# Mutating a helical minibinder against an EF-hand protein

The target is an EF-hand domain-containing protein from Pancrustacea.

Target sequence: MDKISAAQLEVLKRTFSMFDSDKSGFVPTNKIAGILNTLDIKFSEDDVVKKIETIDTGNEGKLNFDNFLIILGNYMAEDDEDDEAMYEELKEAFRLYDKEGNGYITTSTLKEILKELDNKLSDEDLDGIIEEIDEDGSGTVDFDEFMEMMTG

Starting design: RRRRRRRRRGRRGRRRYRRRMRRLRRKYRRLFREMYRLLRQLRRLRRRRGGYGRRRSEEEIELLEEIARVLAELLLVILQMAMLRRRRRRRRRR

This is the structural model for those sequences.
């Protein structure tokens, strides 16, 4: 459940309704691969079979909505909107270091943070790190720059 | 004409480099797992409260602080790996 955004949940609700033609509250397990294709999600048929076997322990050949969510949720987490939500959540955390609310932190503040995290770093090591970060000499790092360093 | 510049000293330096890089990569993976765990906790906490109100509970603030600390640790590890790669490049040019 924690792996699914509200938008993804709505998509899965509509998809479940489309494939529950009998209004039984169940979707046949043999429809899951077709559903993944409809959603344009990459999958391995062997992996789908294994996931279904794990959930459908009674081998009933059908899934209620909760079990459908568990299986589809695992696949959708890789393509998810969680990247944008994660970005905003990390930005929120970053702002705790920006006590003045400027939208950035200074390289001096960053140096202090890094020194507190690993006191075995020499001042020379820290200065080298700061020089790598602050190539343009601005003396500041905003969140977008911070995240670019994290990915690079 | 080919140079054997890496037989004796390069082997020792390569071992140290690999050992340090492996340690940093393990720490990187551990920190990412912790970051995701904390983000899930934060999302769970916000859902249980129903998401109403913009006031942050002390629990939310504590989670955000922990996430910020893990982010800073991740940045440090990434920069240490970059510095280690840069030092290796400089030695090759000499």
């Amino acid at each position: 459940m924690d792996k699914i955004s509200a938008a993804q949940l709505e998509v899965l609700k509509r998809t479940f309704s489309m494939f529950d033609s009998d209004k039984s509250g169940f979707v046949p397990t043999n429809k899951i691969a077709g559903i993944l294709n409809t959603l344009d999600i990459k999958f391995s048929e062997d992996d789908v079979v294994k996931k279904i076997e794990t959930i459908d322990t009674g081998n009933e050949g059908k899934l209620n909505f909760d079990n459908f969510l568990i299986i589809l949720g695992n696949y959708m987490a890789e393509d998810d909107e969680d990247d944008e939500a994660m970005y905003e959540e990390l930005k929120e955390a970053f702002r705790l270091y920006d006590k003045e609310g400027n939208g950035y932190i200074t390289t001096s503040t960053l140096k202090e943070i890094l020194k507190e995290l690993d006191n075995k770093l020499s001042d020379e090591d820290l200065d080298g790190i700061i020089e790598e970060i602050d190539e343009d000499g601005s003396g500041t790092v905003d969140f977008d720059e911070f995240m670019e360093m994290m990915t690079g | 004409r080919r140079r054997r510049r890496r037989r004796r000293r390069g082997r020792r330096g390569r071992r140290r480099y690999r050992r340090r890089m492996r340690r940093l990569r393990r720490k990187y993976r551990r920190l990412f797992r912790e970051m995701y765990r904390l983000l899930r906790q934060l999302r769970r906490l916000r859902r249980r409260r129903g998401g109403y109100g913009r006031r942050r509970s002390e629990e939310e603030i504590e989670l955000l602080e922990e996430i910020a600390r893990v982010l800073a640790e991740l940045l440090l590890v990434i920069l240490q790996m970059a510095m280690l790669r840069r030092r290796r490049r400089r030695r090759r040019r000499r």

The starting design has 94 residues and meets the target with two helices joined by a loop. Its second helix lays Leu71, Leu75 and Leu79 across a hydrophobic surface that includes target Leu90, Phe146 and Ile129. Its first helix sets Met35 and Leu39 against target Leu90, while arginines pair with target Glu89 and Glu92.

All structures and binding effects here are computed predictions, not bench measurements. Mutations are always in the binder, and each design is compared with the reference, the best design up to that point.

## Leucine 39 to phenylalanine, arginine 40 to methionine, leucine 79 to glutamine

Against the target, this form is predicted to perform far worse than the reference, which stays. No reliable pose emerges, so only the old contacts offer clues. Binder Leu39 sits against target Met86, Glu89 and Leu90, where a ring may not fit. Leu79 covers target Ile129 and Ile133, unlikely partners for a polar amide. Arg40 has no lasting contact to lose.

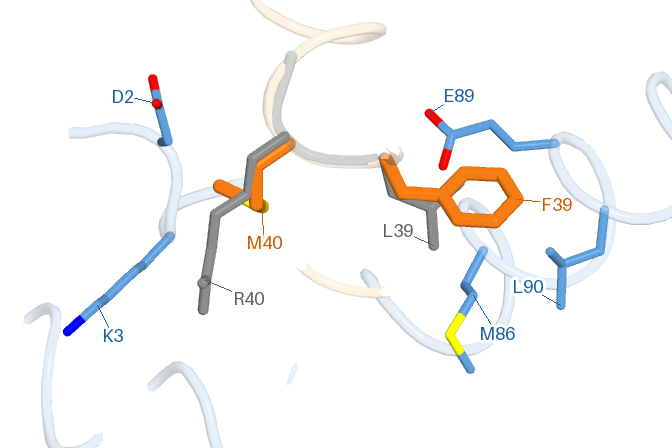
Phe39 and Met40 overlaid on the earlier pose near target Met86, Glu89 and Leu90, with old side chains gray, new ones orange and target residues blue. Only one of the repeated predictions is pictured each time, with dashes for its possible hydrogen bonds; the discussion ignores those that don't recur across predictions.

## Alanine 72 to methionine

This mutation is worth a look, because it improves predicted binding. Ala72, in the second helix, reaches only target Tyr97. Methionine also meets target Phe94, Leu110, Ile113 and Phe146, apparently filling a hydrophobic pocket that alanine leaves empty. That seems to outweigh the loss of binder Ala68's backbone hydrogen bond to target Tyr97. The design becomes the reference.

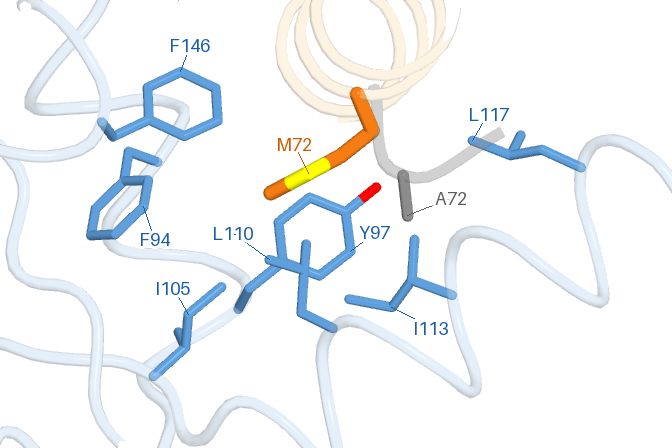
Alanine 72 to methionine among target Phe94, Tyr97, Leu110, Ile113 and Phe146.

## Tyrosine 28 to tryptophan, tyrosine 36 to leucine

For this variant, the computed strength of binding grows. On the first helix, the larger Trp28 keeps target Arg14 and adds Met18. Tyr36, which in the reference contacts target Val11 and hydrogen-bonds to Glu81, gives way to a leucine against target Leu39. Binder Arg40 also gains a salt bridge to target Asp40. Either mutation could be responsible, and both carry forward.

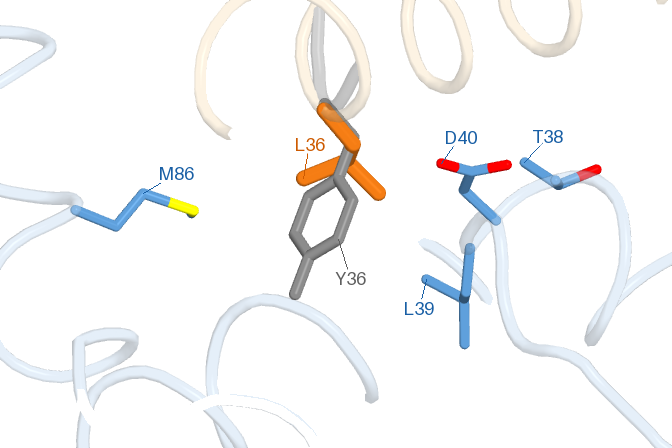
Tyrosine 36 to leucine near target Thr38, Leu39 and Asp40, with the old binder overlaid on the new pose.

## Glutamate 34 to arginine, isoleucine 67 to leucine, leucine 74 to methionine

The model suggests that these mutations leave affinity about where it was. Position 34 stays off the target with either charge. Leu67 keeps target Ala93 and adds Leu90, while Met74 meets target Met150 just as leucine does. The extra contact brings no net benefit in this combination, and the reference stands.

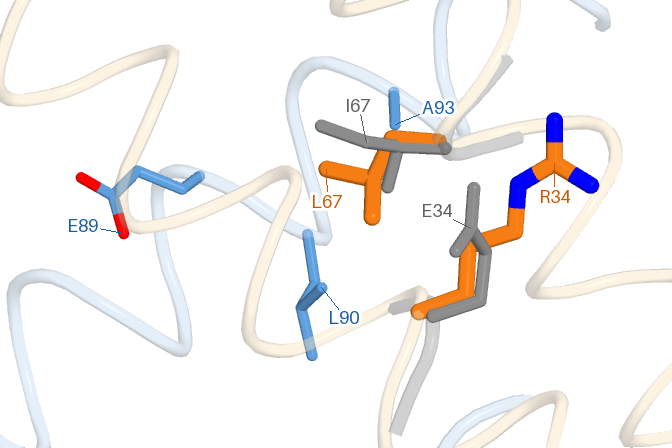
Leu67 and Arg34, drawn with target Glu89, Leu90 and Ala93.

## Arginine 29 to leucine, isoleucine 67 to leucine, isoleucine 78 to valine

Once these mutations are introduced, the predicted interaction strengthens. Arg29 lies against target Phe19 and Thr38, whereas Leu29 settles on target Val11, Thr15 and Leu39, a largely nonpolar patch that plausibly suits it. Neighboring binder Phe32 and Arg33 gain target Ala7 and Val11, respectively. Leu67 again adds target Leu90, and Val78 keeps target Met150. No mutation is isolated, and all three enter the reference.

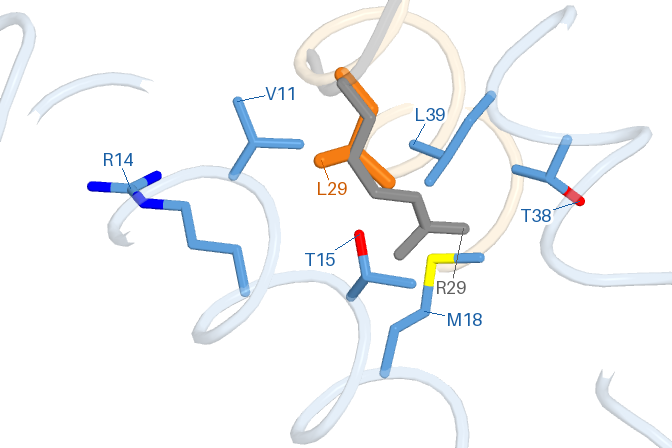
Arginine 29 to leucine near target Val11, Thr15 and Leu39, with the old binder overlaid on the new pose.

## Arginine 33 to methionine, alanine 68 to glycine, alanine 82 to lysine

This form is modelled to perform on a par with the reference. Met33 keeps target Val11, Leu39 and Ile41 and adds Met76, but lacks arginine's hydrogen bond to the backbone of target Leu39. Gly68 trades contact with target Ala93 and Tyr97 for a backbone hydrogen bond to Tyr97. Lys82 only grazes the target. Gains and losses may cancel, and nothing is kept.

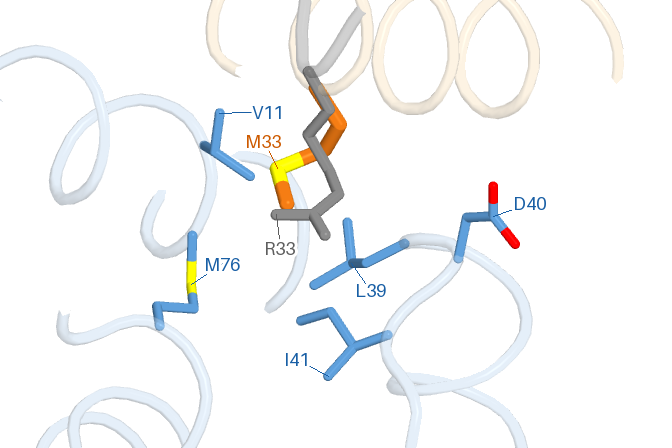
Arginine 33 to methionine beside target Val11, Leu39, Ile41 and Met76.

## Leucine 74 to methionine

This mutation merits a look, because it impairs predicted binding. Both side chains rest on target Met150, so the local contact does not explain the decline. The losses lie on the binder's first helix, where Arg33, Leu36 and Arg40 let go of target Val11, Ala7 and Glu78, respectively. Leu74 stays.

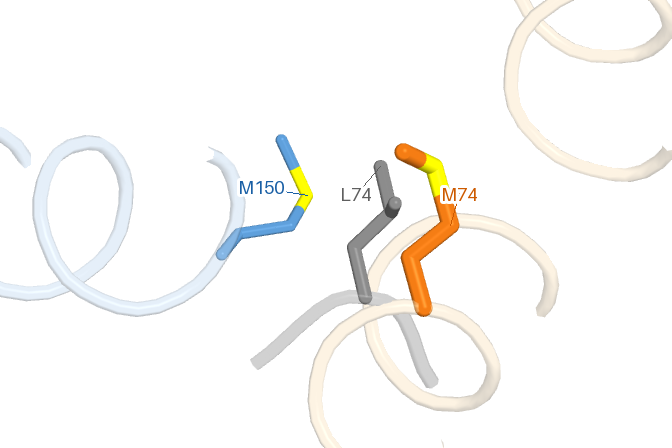
Leucine 74 to methionine next to target Met150.

## Arginine 22 to glutamate, arginine 56 to glutamate, methionine 72 to lysine

For this variant, the expected strength of binding shrinks sharply. Lys72 retains target Tyr97 and Ile113 but loses Leu110 and Phe146, and its charge probably suits the hydrophobic pocket poorly. In the loop, Glu56 replaces a salt bridge to target Glu92 with likely repulsion. Glu22 loses only glancing contact with target Met18 and Phe19. The reference is unchanged.

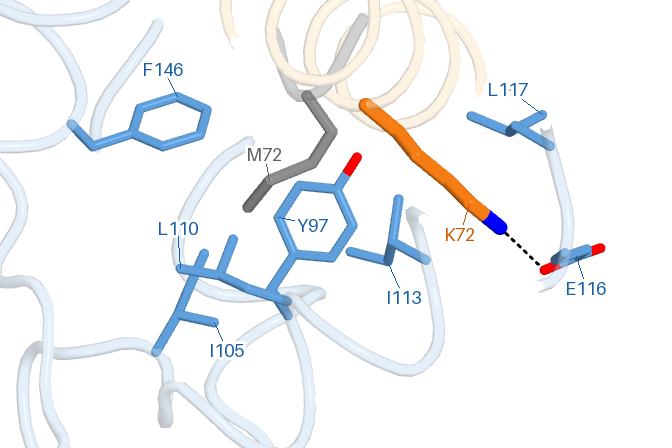
Methionine 72 to lysine among target Tyr97, Leu110, Ile113 and Phe146.

## Leucine 36 to methionine, leucine 64 to proline, glutamine 80 to aspartate

The model suggests that these mutations leave affinity far lower than before. Leu64 rests on target Ala93, which Pro64 only brushes, and proline, lacking a backbone amide hydrogen, may distort the second helix. Position 36 switches from target Ala7 to Met86, while binder Leu29 and Arg33 lose target Val11. Position 80 has no stable partner in either form. All three are dropped.

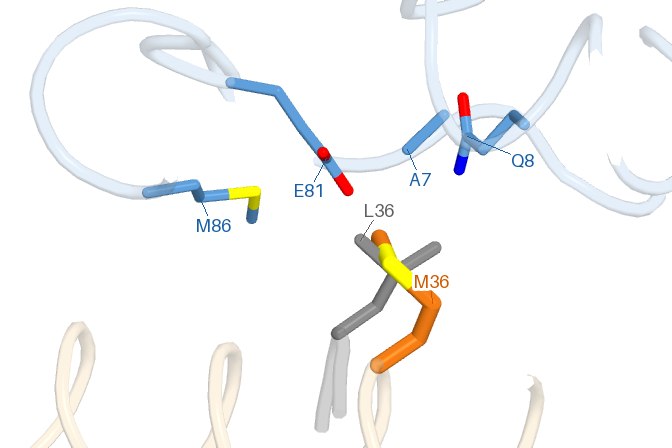
Leucine 36 to methionine near target Ala7, Gln8, Glu81 and Met86.

## Arginine 25 to lysine, phenylalanine 32 to glutamine, leucine 75 to glutamine

With these mutations in place, the modelled interaction weakens greatly. Gln75 keeps target Phe146 and Met149 but loses Leu110 and Met150. Gln32 gives up the ring's hold on target Ala7 and Val11, and Lys25 leaves target Met18. Putting polar amides on two nonpolar patches is a likely cause. The reference holds.

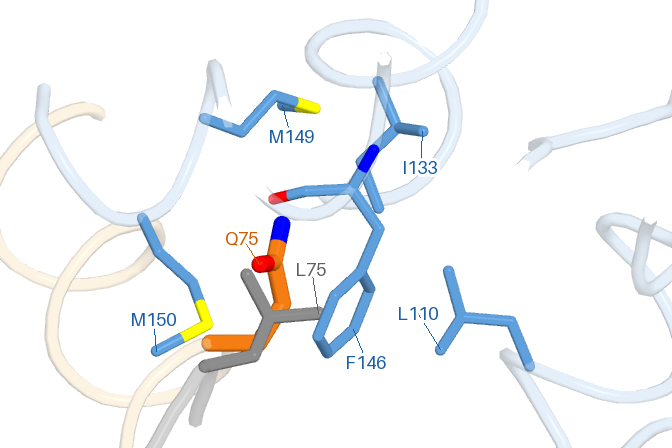
Leucine 75 to glutamine among target Leu110, Phe146, Met149 and Met150.

## Arginine 44 to phenylalanine, arginine 56 to glycine, leucine 67 to alanine

Against the target, this form is predicted to perform worse than the reference. Phe44 and Gly56 abandon salt bridges to target Asp80 and Glu92. The short Ala67 loses target Leu90 and scarcely reaches Ala93. Both charge pairing and nonpolar contact diminish, so the cost cannot be assigned to one. None of the mutations is retained.

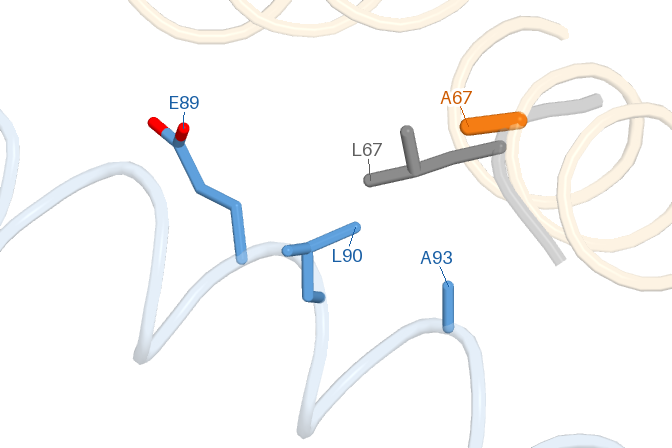
Leucine 67 to alanine beside target Glu89, Leu90 and Ala93.

## Arginine 25 to isoleucine, leucine 39 to alanine, leucine 71 to isoleucine

This combination is worth a look, because it severely impairs computed binding. Binder Ala39 keeps target Met86 but falls short of Glu89 and Leu90. Ile71, branched nearer the backbone, holds target Phe146 and Met150 but exchanges Leu90 for Ala93. Ile25 still meets target Met18. The retreat from target Leu90 on both helices may be the problem, and the reference stays.

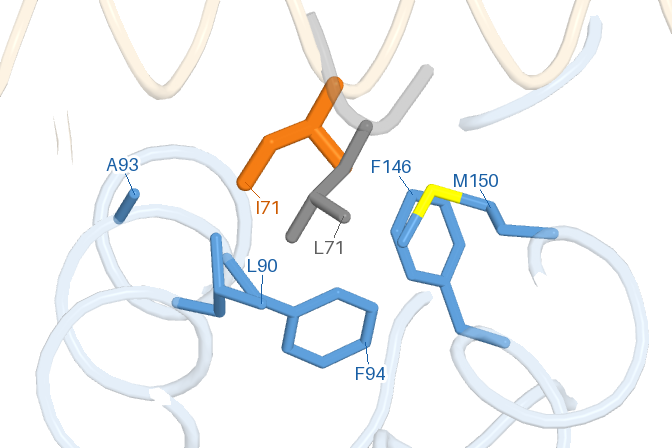
Leucine 71 to isoleucine among target Leu90, Ala93, Phe146 and Met150.

## Arginine 56 to phenylalanine, glutamate 65 to leucine, alanine 68 to leucine

For this variant, the predicted strength of binding falls steeply. Phe56 touches target Glu92 but cannot form a salt bridge. Leu65 keeps target Leu96, and Leu68 keeps target Ala93 and Tyr97. Leucine may be too bulky at position 68, although the contacts alone do not account for so large a drop. The design is set aside.

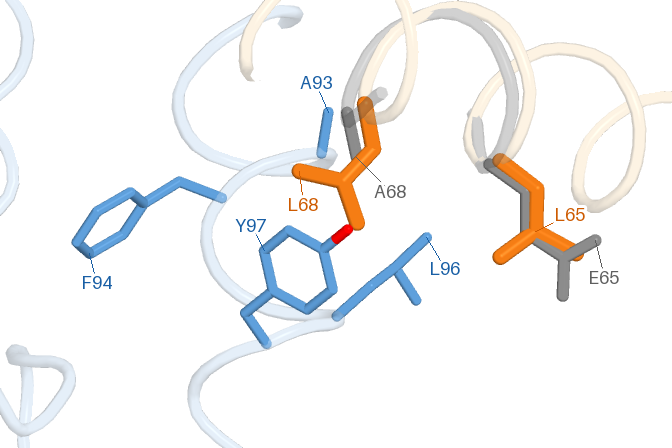
Leu68 and Leu65 beside target Ala93, Leu96 and Tyr97.

## Alanine 68 to glycine, leucine 71 to methionine, methionine 83 to leucine

The model suggests that these mutations leave affinity higher than before. Gly68 again trades side-chain contact for a backbone hydrogen bond to target Tyr97. Met71 preserves target Leu90, Phe146 and Met150, perhaps fitting them more flexibly. Leu83 adds target Asp125 to Ile129, and binder Trp28 gains a hydrogen bond to the backbone of target Met150. Gly68 also appears in an earlier neutral design, so credit stays with the set, which becomes the reference.

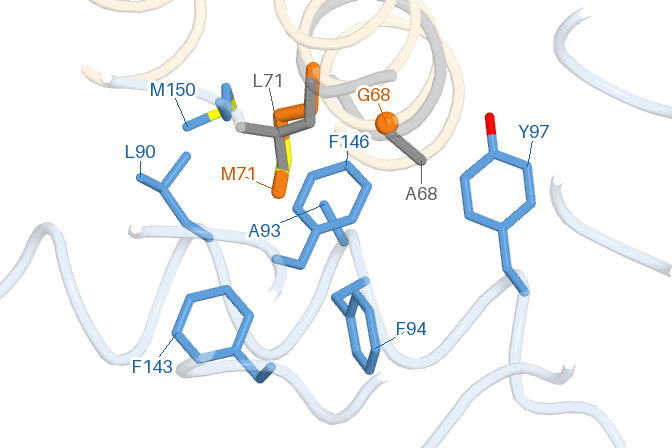
Met71 and Gly68 among target Leu90, Ala93, Tyr97, Phe146 and Met150.

## Leucine 39 to alanine, glycine 68 to alanine

Once this pair is introduced, the predicted interaction weakens. Binder Ala39 again loses target Glu89 and Leu90, and neighboring Arg40 loses its salt bridge to target Glu81. Ala68 regains contact with target Ala93 and Tyr97 while keeping the backbone hydrogen bond, so shortening position 39 seems the likelier cause. Neither mutation is kept.

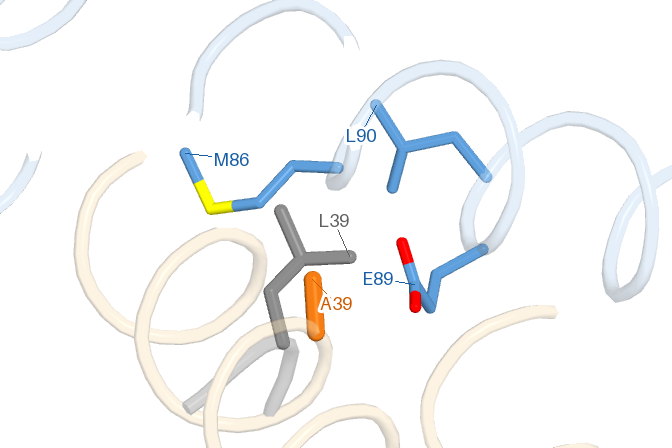
Leucine 39 to alanine facing target Met86, Glu89 and Leu90.

## Leucine 29 to alanine, methionine 35 to valine, leucine 83 to valine

This form is expected to perform far worse than the reference, which stands. Ala29 leaves target Val11 and Thr15 and just skims Met18. Val35 loses methionine's hold on target Leu90 and Met150, only brushing Met86 and Leu90. Val83 keeps target Ile129 but not Asp125. All three remain hydrophobic, which suggests that reach matters too.

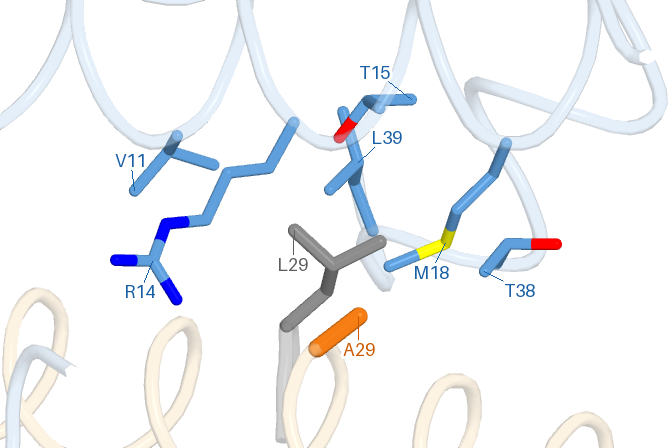
Leucine 29 to alanine near target Val11, Thr15 and Met18.

## Leucine 74 to methionine, glutamine 80 to leucine, arginine 91 to methionine

This combination deserves a look, because it hardly moves predicted binding. Met74 again meets target Met150. Leu80 exchanges a hydrogen bond to target Asp118 for a light touch on Leu121, and position 91 stays clear of the target. The cost of Met74 alone is not apparent here, so it may depend on context. The reference is retained.

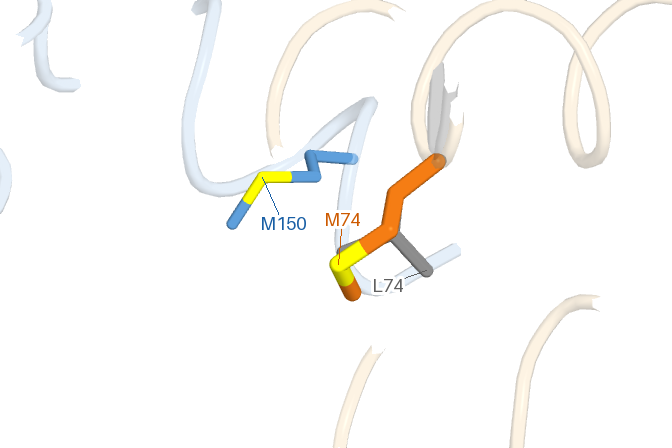
Leucine 74 to methionine against target Met150.

## The resulting design

The best design is the one that introduces Gly68, Met71 and Leu83, and it also carries Trp28, Leu29, Leu36, Leu67, Met72 and Val78. It is predicted to bind far better than the starting design, with a confidently modelled interface.

Final sequence: RRRRRRRRRGRRGRRRYRRRMRRLRRKWLRLFREMLRLLRQLRRLRRRRGGYGRRRSEEEIELLEELGRVMMELLLVVLQMALLRRRRRRRRRR

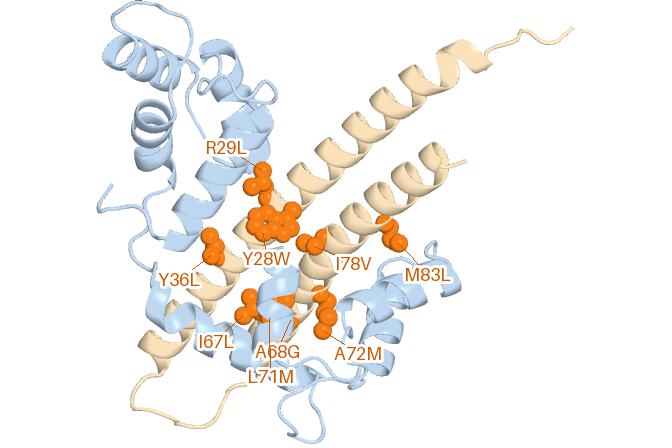
The whole final complex, with the target pale blue, the binder pale orange and side chains that differ from the start as orange spheres.

## What this target wants from a binder

The predictions favor long hydrophobic side chains along the binder's second helix. The clearest case is Met72, in the pocket formed by target Tyr97, Leu110, Ile113 and Phe146. Binder Leu67, Met71, Leu75, Leu79 and Leu83 extend that face from target Leu90 to Ile129, with a small glycine or alanine at position 68.

On the first helix, they favor binder Met35 and Leu39 against target Leu90, Leu29 and Phe32 against target Val11, and a large aromatic at position 28. Binder arginines at 40, 43, 44, 46, 47 and 56 complement the target's acidic stretch from Asp80 to Glu92.

The predictions disfavor designs that put polar or charged residues at binder positions 32, 72, 75 or 79, shorten 29, 35, 39 or 67, remove Arg56, or place proline at 64 or leucine at 68. These warnings come from combined mutations, so each is an inference. Only methionine at position 74 is unfavorable when tried alone, and that cost is not seen in every combination.